Designing a nanobody against a sigma factor region 4 domain

An arginine on one of the target's helices offers a binder both a positive tip to pair with and a long stem to lean against. It sits in a mostly helical site on an RNA polymerase sigma factor 70 region 4 type 2 domain-containing protein from Planctomycetota. Every structure and binding effect here is a computed estimate, not a measurement.

Target: MNFEAKEGFAGTDAAEQKYKTLKMAIVSLTPFDRNVLQLRWADNLSRHETASVLSRDPASVLAAENRLRSWMRERIKVAELALI

Starting nanobody: QVQLVESGGGSVQAGGSLRLSCAASGRSISRYNVAWFRQAPGKERENVAVIDRLVGDTYYAESVKGRFTISRDNAKNTVYLQMNSLKPEDTAVYYCAAARVYTDGLDRPSAYDYWGQGTQVTVSS

Modelled complex:
């Protein structure tokens, strides 16, 4: 029985394909959205700190955050329908 | 502020191999896009390889593709450049550099805020 055999547990090939899919999704982000993803969520900078690092106003960062939340929500929705 | 120190340079005969190390301190290297550059006497500094921070994508100058490999070991806080099939034209001072912000221009020195001191690589015929 392979209950946890969905993308994350199905063995090396399935895990490799999931990684490649995530990588392709991330590299499709604009440079600005990729930077916001990294600074806000990987580095835990505030919106204002992120705007300062990128030399943009906080409203631009907020817009990117909203795009990224929608982008992430769609990824999570697909994963939940596939049992995670 | 991140500090970068290169090591592993030296003299080697053509066809040989060397592995350069770029040890980071002060901050985790995982926060940066990292590149190797090189500069031969009388020439401008040129990009050799880049590894991006987020997905680990790599880019190589055409002159080194298939011979050089950039890699990152976050546990050791170090970025490596494995150089195989070395040629005399690879002779240069090699520098590692780090940039917190991703751009499409990570092959340019102007993209990088932090630089190591450089390590000499000499390839003899």
């Amino acid at each position: 029985m392979n209950f946890e055999a969905k993308e994350g547990f199905a063995g090396t090939d399935a895990a490799e394909q999931k990684y490649k899919t995530l990588k392709m999704a991330i590299v499709s982000l604009t440079p600005f959205d990729r930077n916001v993803l990294q600074l806000r969520w990987a580095d835990n900078l505030s919106r204002h700190e992120t705007a300062s690092v990128l030399s943009r106003d906080p409203a631009s960062v907020l817009a990117a955050e909203n795009r990224l939340r929608s982008w992430m929500r769609e990824r999570i929705k697909v994963a939940e329908l596939a049992l995670i | 502020q991140v500090q970068l120190v290169e090591s592993g340079g030296g003299s080697v005969q053509a066809g040989g191999s060397l592995r350069l190390s770029c040890a980071a301190s002060g901050r985790s290297i995982s926060r940066y896009n990292v590149a190797w550059f090189r500069q031969a006497p009388g020439k401008e500094r040129e990009n050799v390889a880049v590894i991006d921070r987020l997905v680990g994508d790599t880019y190589y100058a055409e002159s080194v593709k298939g011979r050089f490999t950039i890699s990152r070991d976050n546990a050791k806080n170090t970025v490596y450049l494995q150089m195989n099939s070395l040629k005399p034209e690879d002779t240069a001072v090699y520098y590692c550099a780090a940039a917190r912000v991703y751009t499409d221009g990570l092959d340019r020195p102007s993209a990088y805020d932090y630089w190591g001191q450089g390590t000499q690589v000499t390839v003899s015929s």

Numbering runs sequentially along each chain, without an antibody scheme. Changes are always in the binder, and each design is compared with the parent sequence, the best so far.

Q: Leu54 in CDR2 rests on the target's Ile26, Arg34 and Gln38. Tyr102 in CDR3 lies against the target's Pro31 and Arg34, with a backbone hydrogen bond to Asn35. Do L54Q and Y102Q reduce affinity?

A: Yes, predicted affinity falls sharply, and no reliable binding arrangement emerges. Polar glutamines probably replace these packing surfaces poorly.

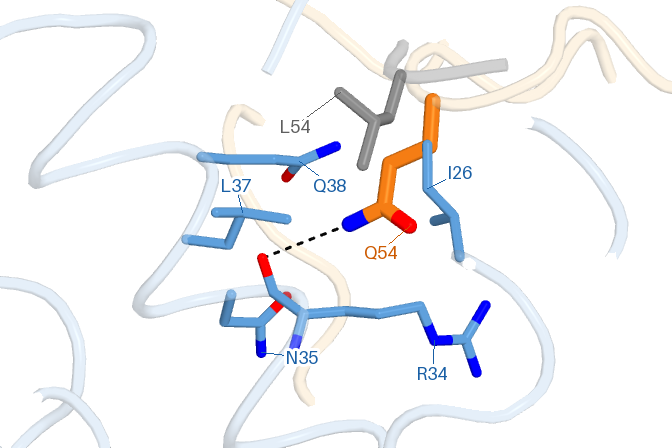
L54Q near the target's Ile26, Arg34 and Gln38, with the old side chain gray, the new one orange and target residues blue. The close-ups each come from a single predicted structure, whose polar contacts are dashed; a bond that most other predictions lack is treated as absent in the text.

Q: Arg53 in CDR2 touches the target's Gln38 and forms a salt bridge with Asp43, while Val101 in CDR3 meets the target's Leu54. Would R53D with V101H be a gain or a loss?

A: A large predicted loss, with the binder's placement uncertain. Aspartate may repel Asp43, and histidine may suit a leucine neighbor poorly.

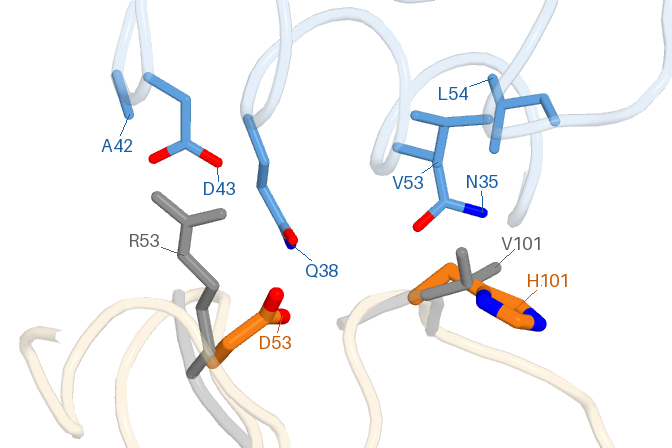
R53D and V101H, laid onto the parent's pose, near the target's Gln38, Asp43 and Leu54.

Q: Val55 in CDR2 nestles against the target's Lys23 and Ile26, with a backbone hydrogen bond to Tyr19. Could V55L, with Y102E at the Pro31 contact, boost binding?

A: No, it likely reduces binding greatly, and the model cannot settle on a complex. Glutamate could pair with the target's Arg34, but perhaps the lost ring matters more.

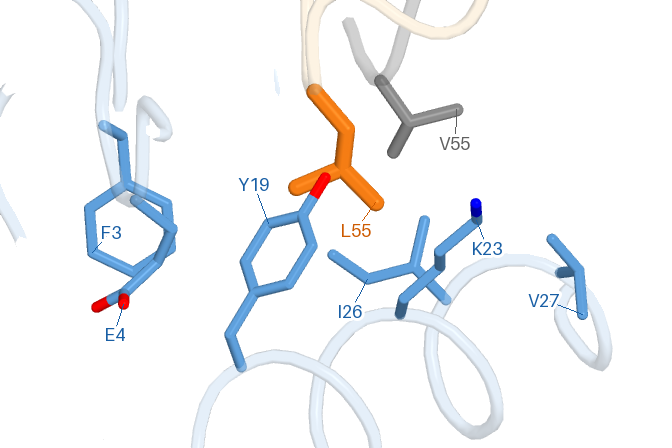
V55L near the target's Tyr19, Lys23 and Ile26.

Q: Arg31 in CDR1 grazes the target's Asp43. Arg100 in CDR3 forms a salt bridge with that aspartate and leans on Leu39. Is the R31F, R100Y variant going to bind worse?

A: No, it is predicted to bind better, and becomes the parent sequence. Phe31 rests against Asp43. Tyr100 covers the target's Leu39, Asp43 and Val53, hydrogen bonds to Asp43 and makes a backbone hydrogen bond with Gln38. Broader packing plausibly repays the lost salt bridge, though the credit cannot be divided.

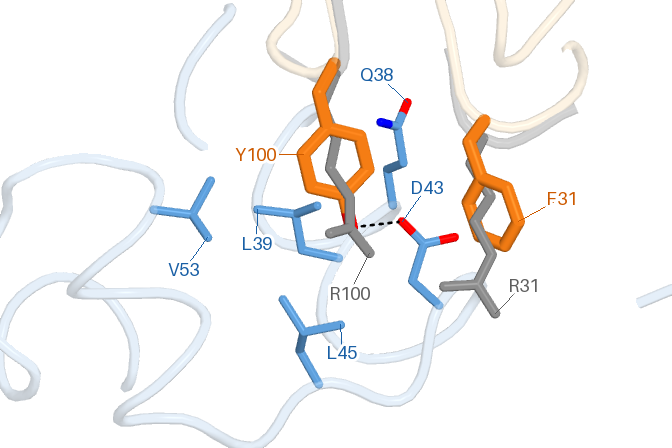
R31F and R100Y near the target's Leu39, Asp43 and Val53.

Q: Tyr102 covers the target's Pro31, which Asp104 in CDR3 only brushes. Are Y102L and D104I likely to be harmful?

A: Yes, likely very harmful, leaving no dependable model of the complex. Hydrophobicity alone may not replace a flat ring against proline.

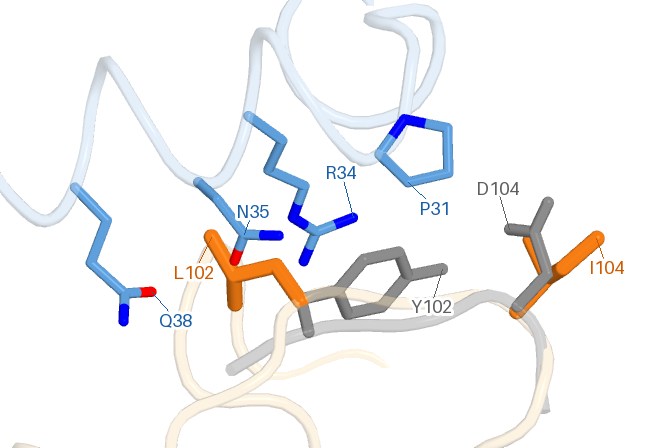
Y102L and D104I, laid onto the parent's pose, near the target's Pro31 and Arg34.

Q: In CDR2, Asp52 forms a salt bridge with the target's Arg34, and Asp57 with its Lys23. Do D52E and D57R reduce affinity?

A: No, predicted affinity increases, and both changes are kept. Glu52 preserves the Arg34 bridge, Arg57 and Val55 now reach the target's Val27, and Tyr100 loses its backbone bond to Gln38. The added packing may outweigh giving up the Lys23 bridge and putting a positive charge near Arg34.

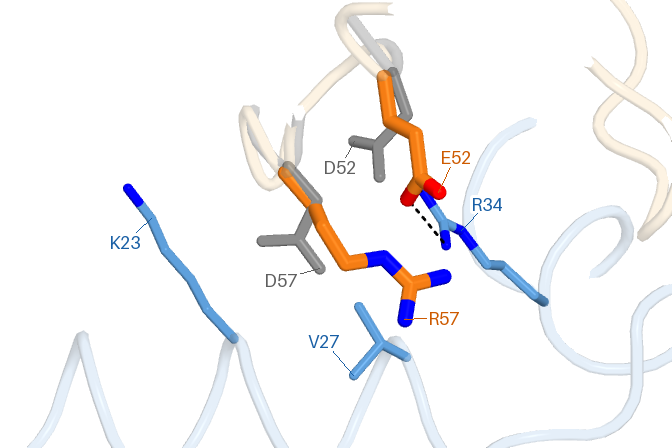
D52E and D57R near the target's Lys23, Val27 and Arg34.

Q: Val55 touches the target's Lys23, Ile26 and Val27, Tyr100 its Leu39, Asp43 and Val53, Val101 its Leu54, and Asp104 the edge of Pro31. Would V55Q, Y100W, V101W and D104F be a gain or a loss?

A: A heavy predicted loss, with no trustworthy placement. The large rings may crowd CDR3, or glutamine may spoil the packing at position 55.

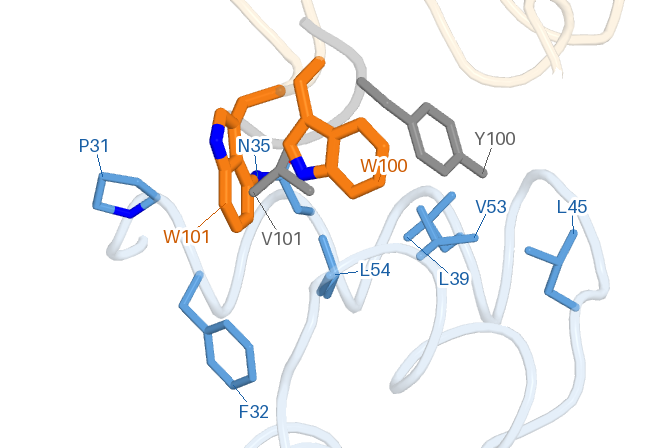
Y100W and V101W near the target's Leu39, Val53 and Leu54.

Q: Phe31 rests on the target's Asp43, and Tyr102 on its Pro31 and Arg34. Could F31H and Y102W boost binding?

A: No, they likely weaken it greatly. His31 adds a hydrogen bond to Asp43 and Trp102 keeps the tyrosine's contacts, though the binder shifts position. The contacts do not explain the drop.

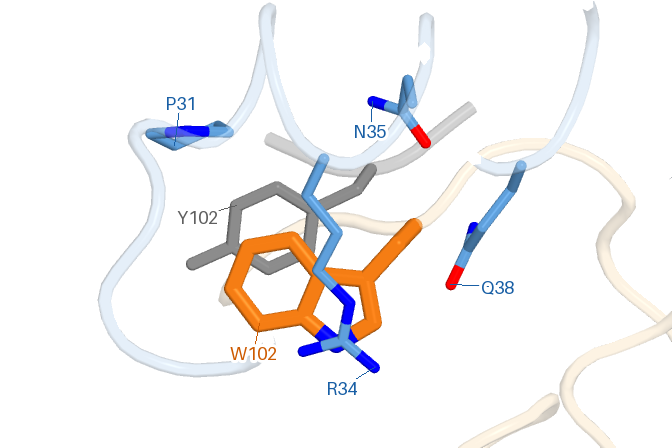
Y102W near the target's Pro31, Arg34 and Asn35.

Q: The binder's Leu54 now leans on the target's Gln38, while Gly56 in CDR2 and Ala99 and Ser110 in CDR3 have no lasting target contact. Is the L54I, G56N, A99R, S110E variant going to bind worse?

A: No, it is expected to bind better, and all four changes carry forward. Ile54 stays on Gln38, Asn56 skims the target's Tyr19 and Lys23, and Arg99 and Glu110 still lack steady contacts. Val55 gains a backbone hydrogen bond to Lys23, while Arg53 leaves Gln38. CDR2 may sit more snugly, but no single change can be credited.

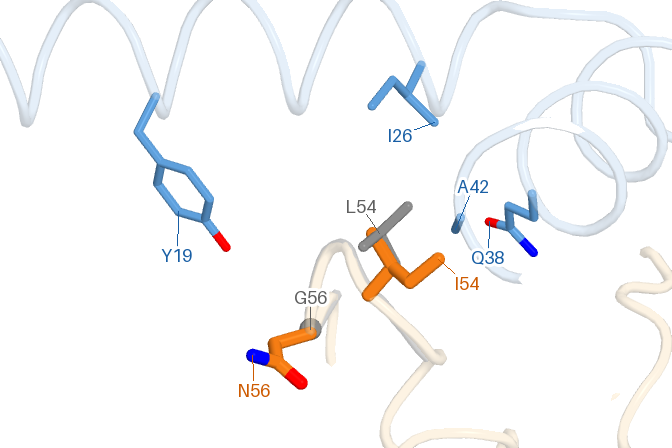
L54I and G56N near the target's Tyr19, Ile26 and Gln38.

Q: Val55 holds the target's Lys23, Ile26 and Val27, Val101 meets its Leu54, and Tyr102 and, faintly, Asp104 touch its Pro31. Are V55I, V101P, Y102H and D104L likely to be harmful?

A: Yes, likely severely so, and the docking becomes uncertain. Proline may distort CDR3, though any of the changes could contribute.

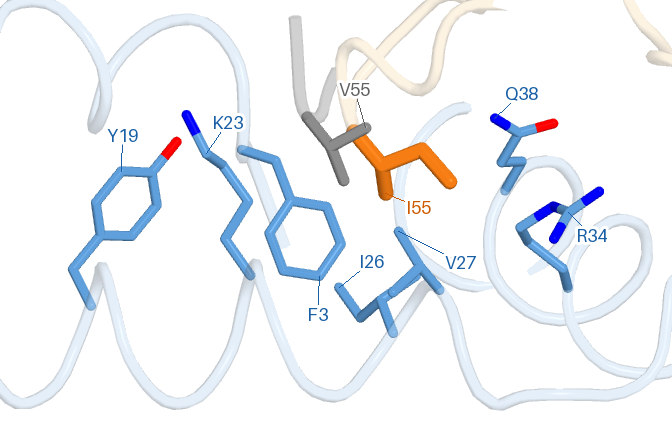
V55I near the target's Lys23, Ile26 and Val27.

Q: Arg53 pairs with the target's Asp43, and Asn56 skims its Tyr19 and Lys23. Do R53N and N56D reduce affinity?

A: Yes, predicted affinity drops steeply. The binder moves, Asn53 hydrogen bonds to the target's Gln38, and Asp56 hardly reaches Lys23. Phe31 gains a backbone bond to Gln38, but Tyr100 leaves Val53. The new bonds probably cannot replace the salt bridge and packing.

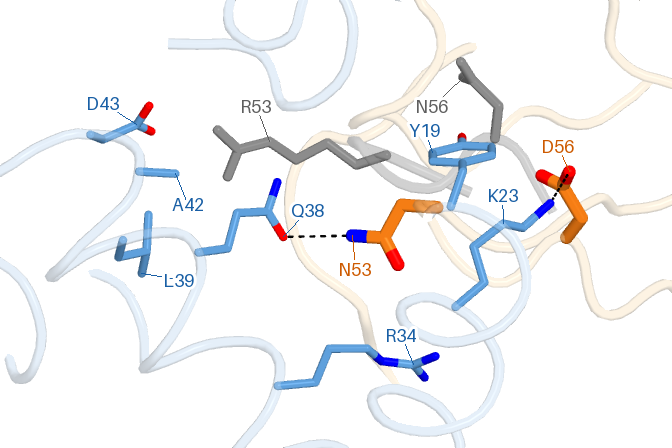
R53N and N56D near the target's Lys23, Gln38 and Asp43.

Q: Glu52 and Tyr102 both engage the target's Arg34, Asn56 lies by its Lys23, and Arg57 rests on its Val27. Would E52N, N56K, R57Y and Y102E be a gain or a loss?

A: A major predicted loss, without a credible complex. Removing both the acid and the ring that meet Arg34 is a plausible cause.

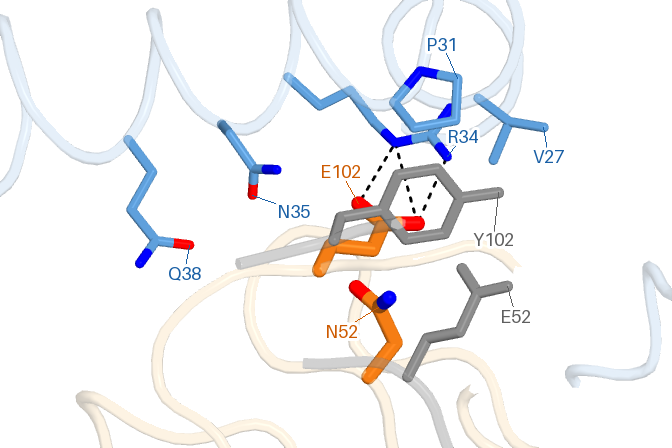
E52N and Y102E near the target's Pro31 and Arg34.

Q: Glu52 pairs with the target's Arg34, and Val55 fits against its Lys23, Ile26 and Val27. Could E52W and V55W boost binding?

A: No, binding likely falls a long way, and no clear arrangement forms. Tryptophan cannot make the salt bridge and may be too bulky for either spot.

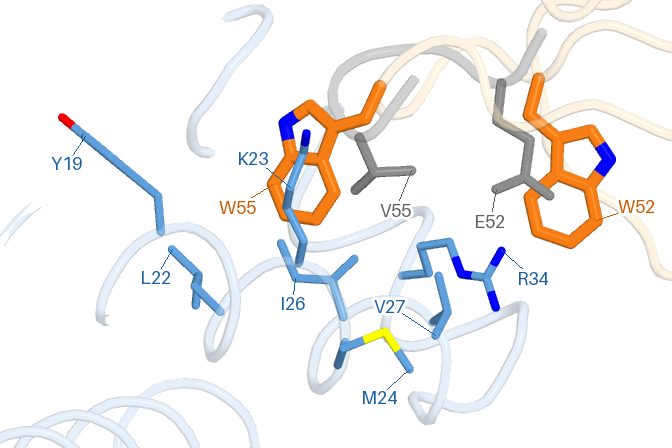
E52W and V55W near the target's Ile26, Val27 and Arg34.

Q: With Val55 on the target's Ile26 and Val27, and Tyr102 on its Pro31 and Arg34, is the V55Y, Y102N variant going to bind worse?

A: Yes, far worse in the prediction, which leaves the binder's position unresolved. A ring probably fits poorly where valine sat, and asparagine covers less than tyrosine.

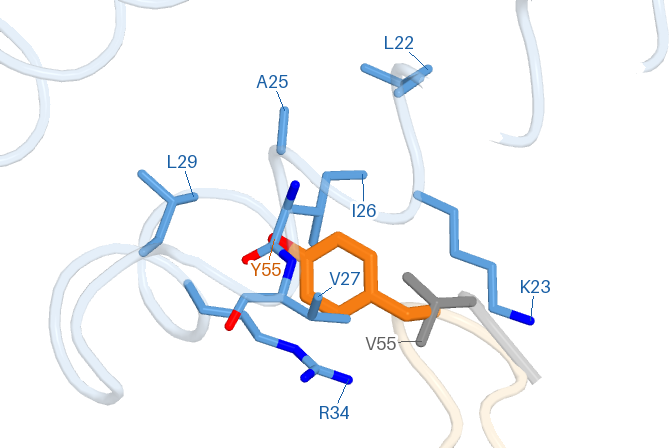
V55Y, laid onto the parent's pose, near the target's Lys23, Ile26 and Val27.

Q: Arg53 and Tyr100 both bond to the target's Asp43, and Tyr100 also covers its Leu39 and Val53. Are R53L and Y100S likely to be harmful?

A: Yes, likely very harmful, with no convincing fit. Leucine cannot pair with an acid, and serine is probably too short to cover the patch.

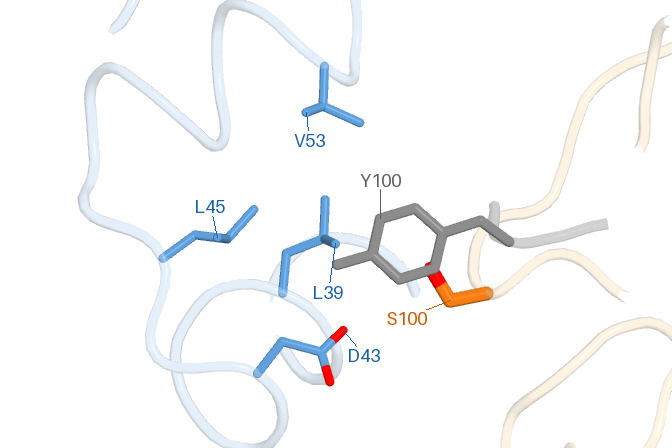
Y100S near the target's Leu39, Asp43 and Val53.

Q: Arg53 and Tyr100 hold the target's Asp43, Ile54 touches its Gln38, and Val55 its Ile26 and Val27. Do R53L, I54N, V55T and Y100H reduce affinity?

A: Yes, predicted affinity falls greatly, and the complex is poorly defined. The salt bridge is removed while packing residues turn more polar, and either could be costly.

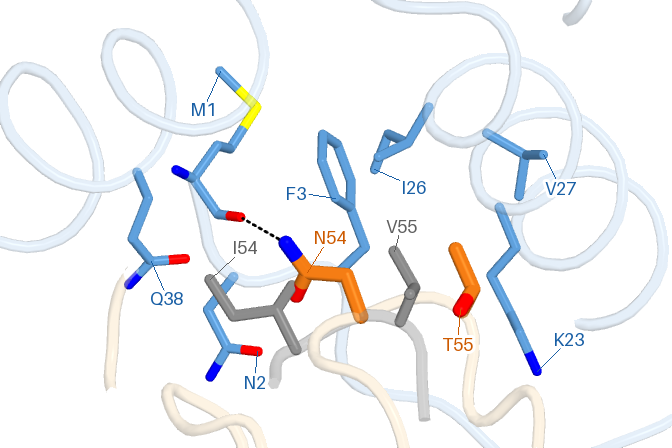
I54N and V55T near the target's Ile26, Val27 and Gln38.

Q: Arg57 rests on the target's Val27, close to the like charge of Arg34, and Asp104 brushes its Pro31. Would R57Y and D104E be a gain or a loss?

A: A large predicted loss. Tyr57 stays on Val27, Glu104 presses against Pro31, Arg53 regains Gln38, and Ile54 reaches Ile26 and Arg34. Val55 slips off Val27, but these contacts offer little explanation for so big a fall.

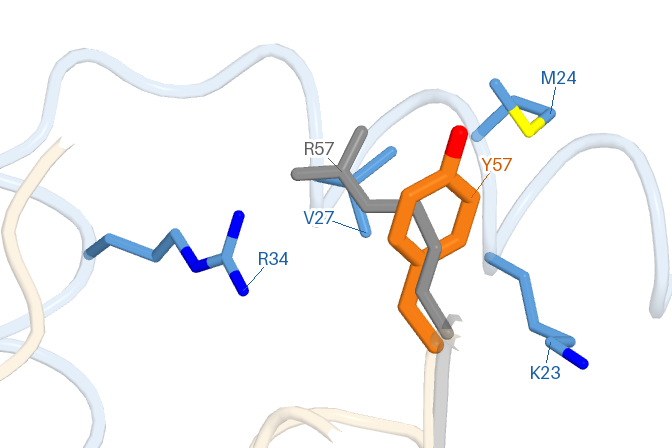
R57Y near the target's Lys23, Val27 and Arg34.

The best design carries R31F, D52E, L54I, G56N, D57R, A99R, R100Y and S110E. It is predicted to bind far better than the start, with a confidently modelled interface.

Final nanobody: QVQLVESGGGSVQAGGSLRLSCAASGRSISFYNVAWFRQAPGKERENVAVIERIVNRTYYAESVKGRFTISRDNAKNTVYLQMNSLKPEDTAVYYCAARYVYTDGLDRPEAYDYWGQGTQVTVSS

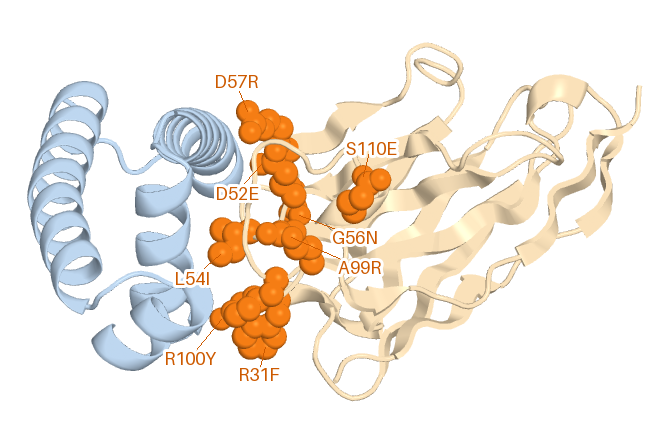
The final complex, with the target pale blue, the binder pale orange and side chains that differ from the start as orange spheres.

The predictions favor a binder that meets the target's Arg34 with an acid at position 52 and its Asp43 with arginine at 53. Around these salt bridges they favor aromatic packing: Phe31 on the target's Asp43, Tyr100 across its Leu39, Asp43 and Val53, and Tyr102 on its Pro31 and Arg34. Compact hydrophobic residues fill in, with Ile54 on the target's Gln38, Val55 on its Lys23, Ile26 and Val27, and Val101 on its Leu54. Arginine at 57 suits the target's Val27 despite the nearby positive charge.

The predictions discourage removing either salt bridge, putting polar or bulky residues at the valine positions, and replacing Val55 or Tyr102 even with close relatives. Because changes always came in groups, each preference for a single position remains an inference.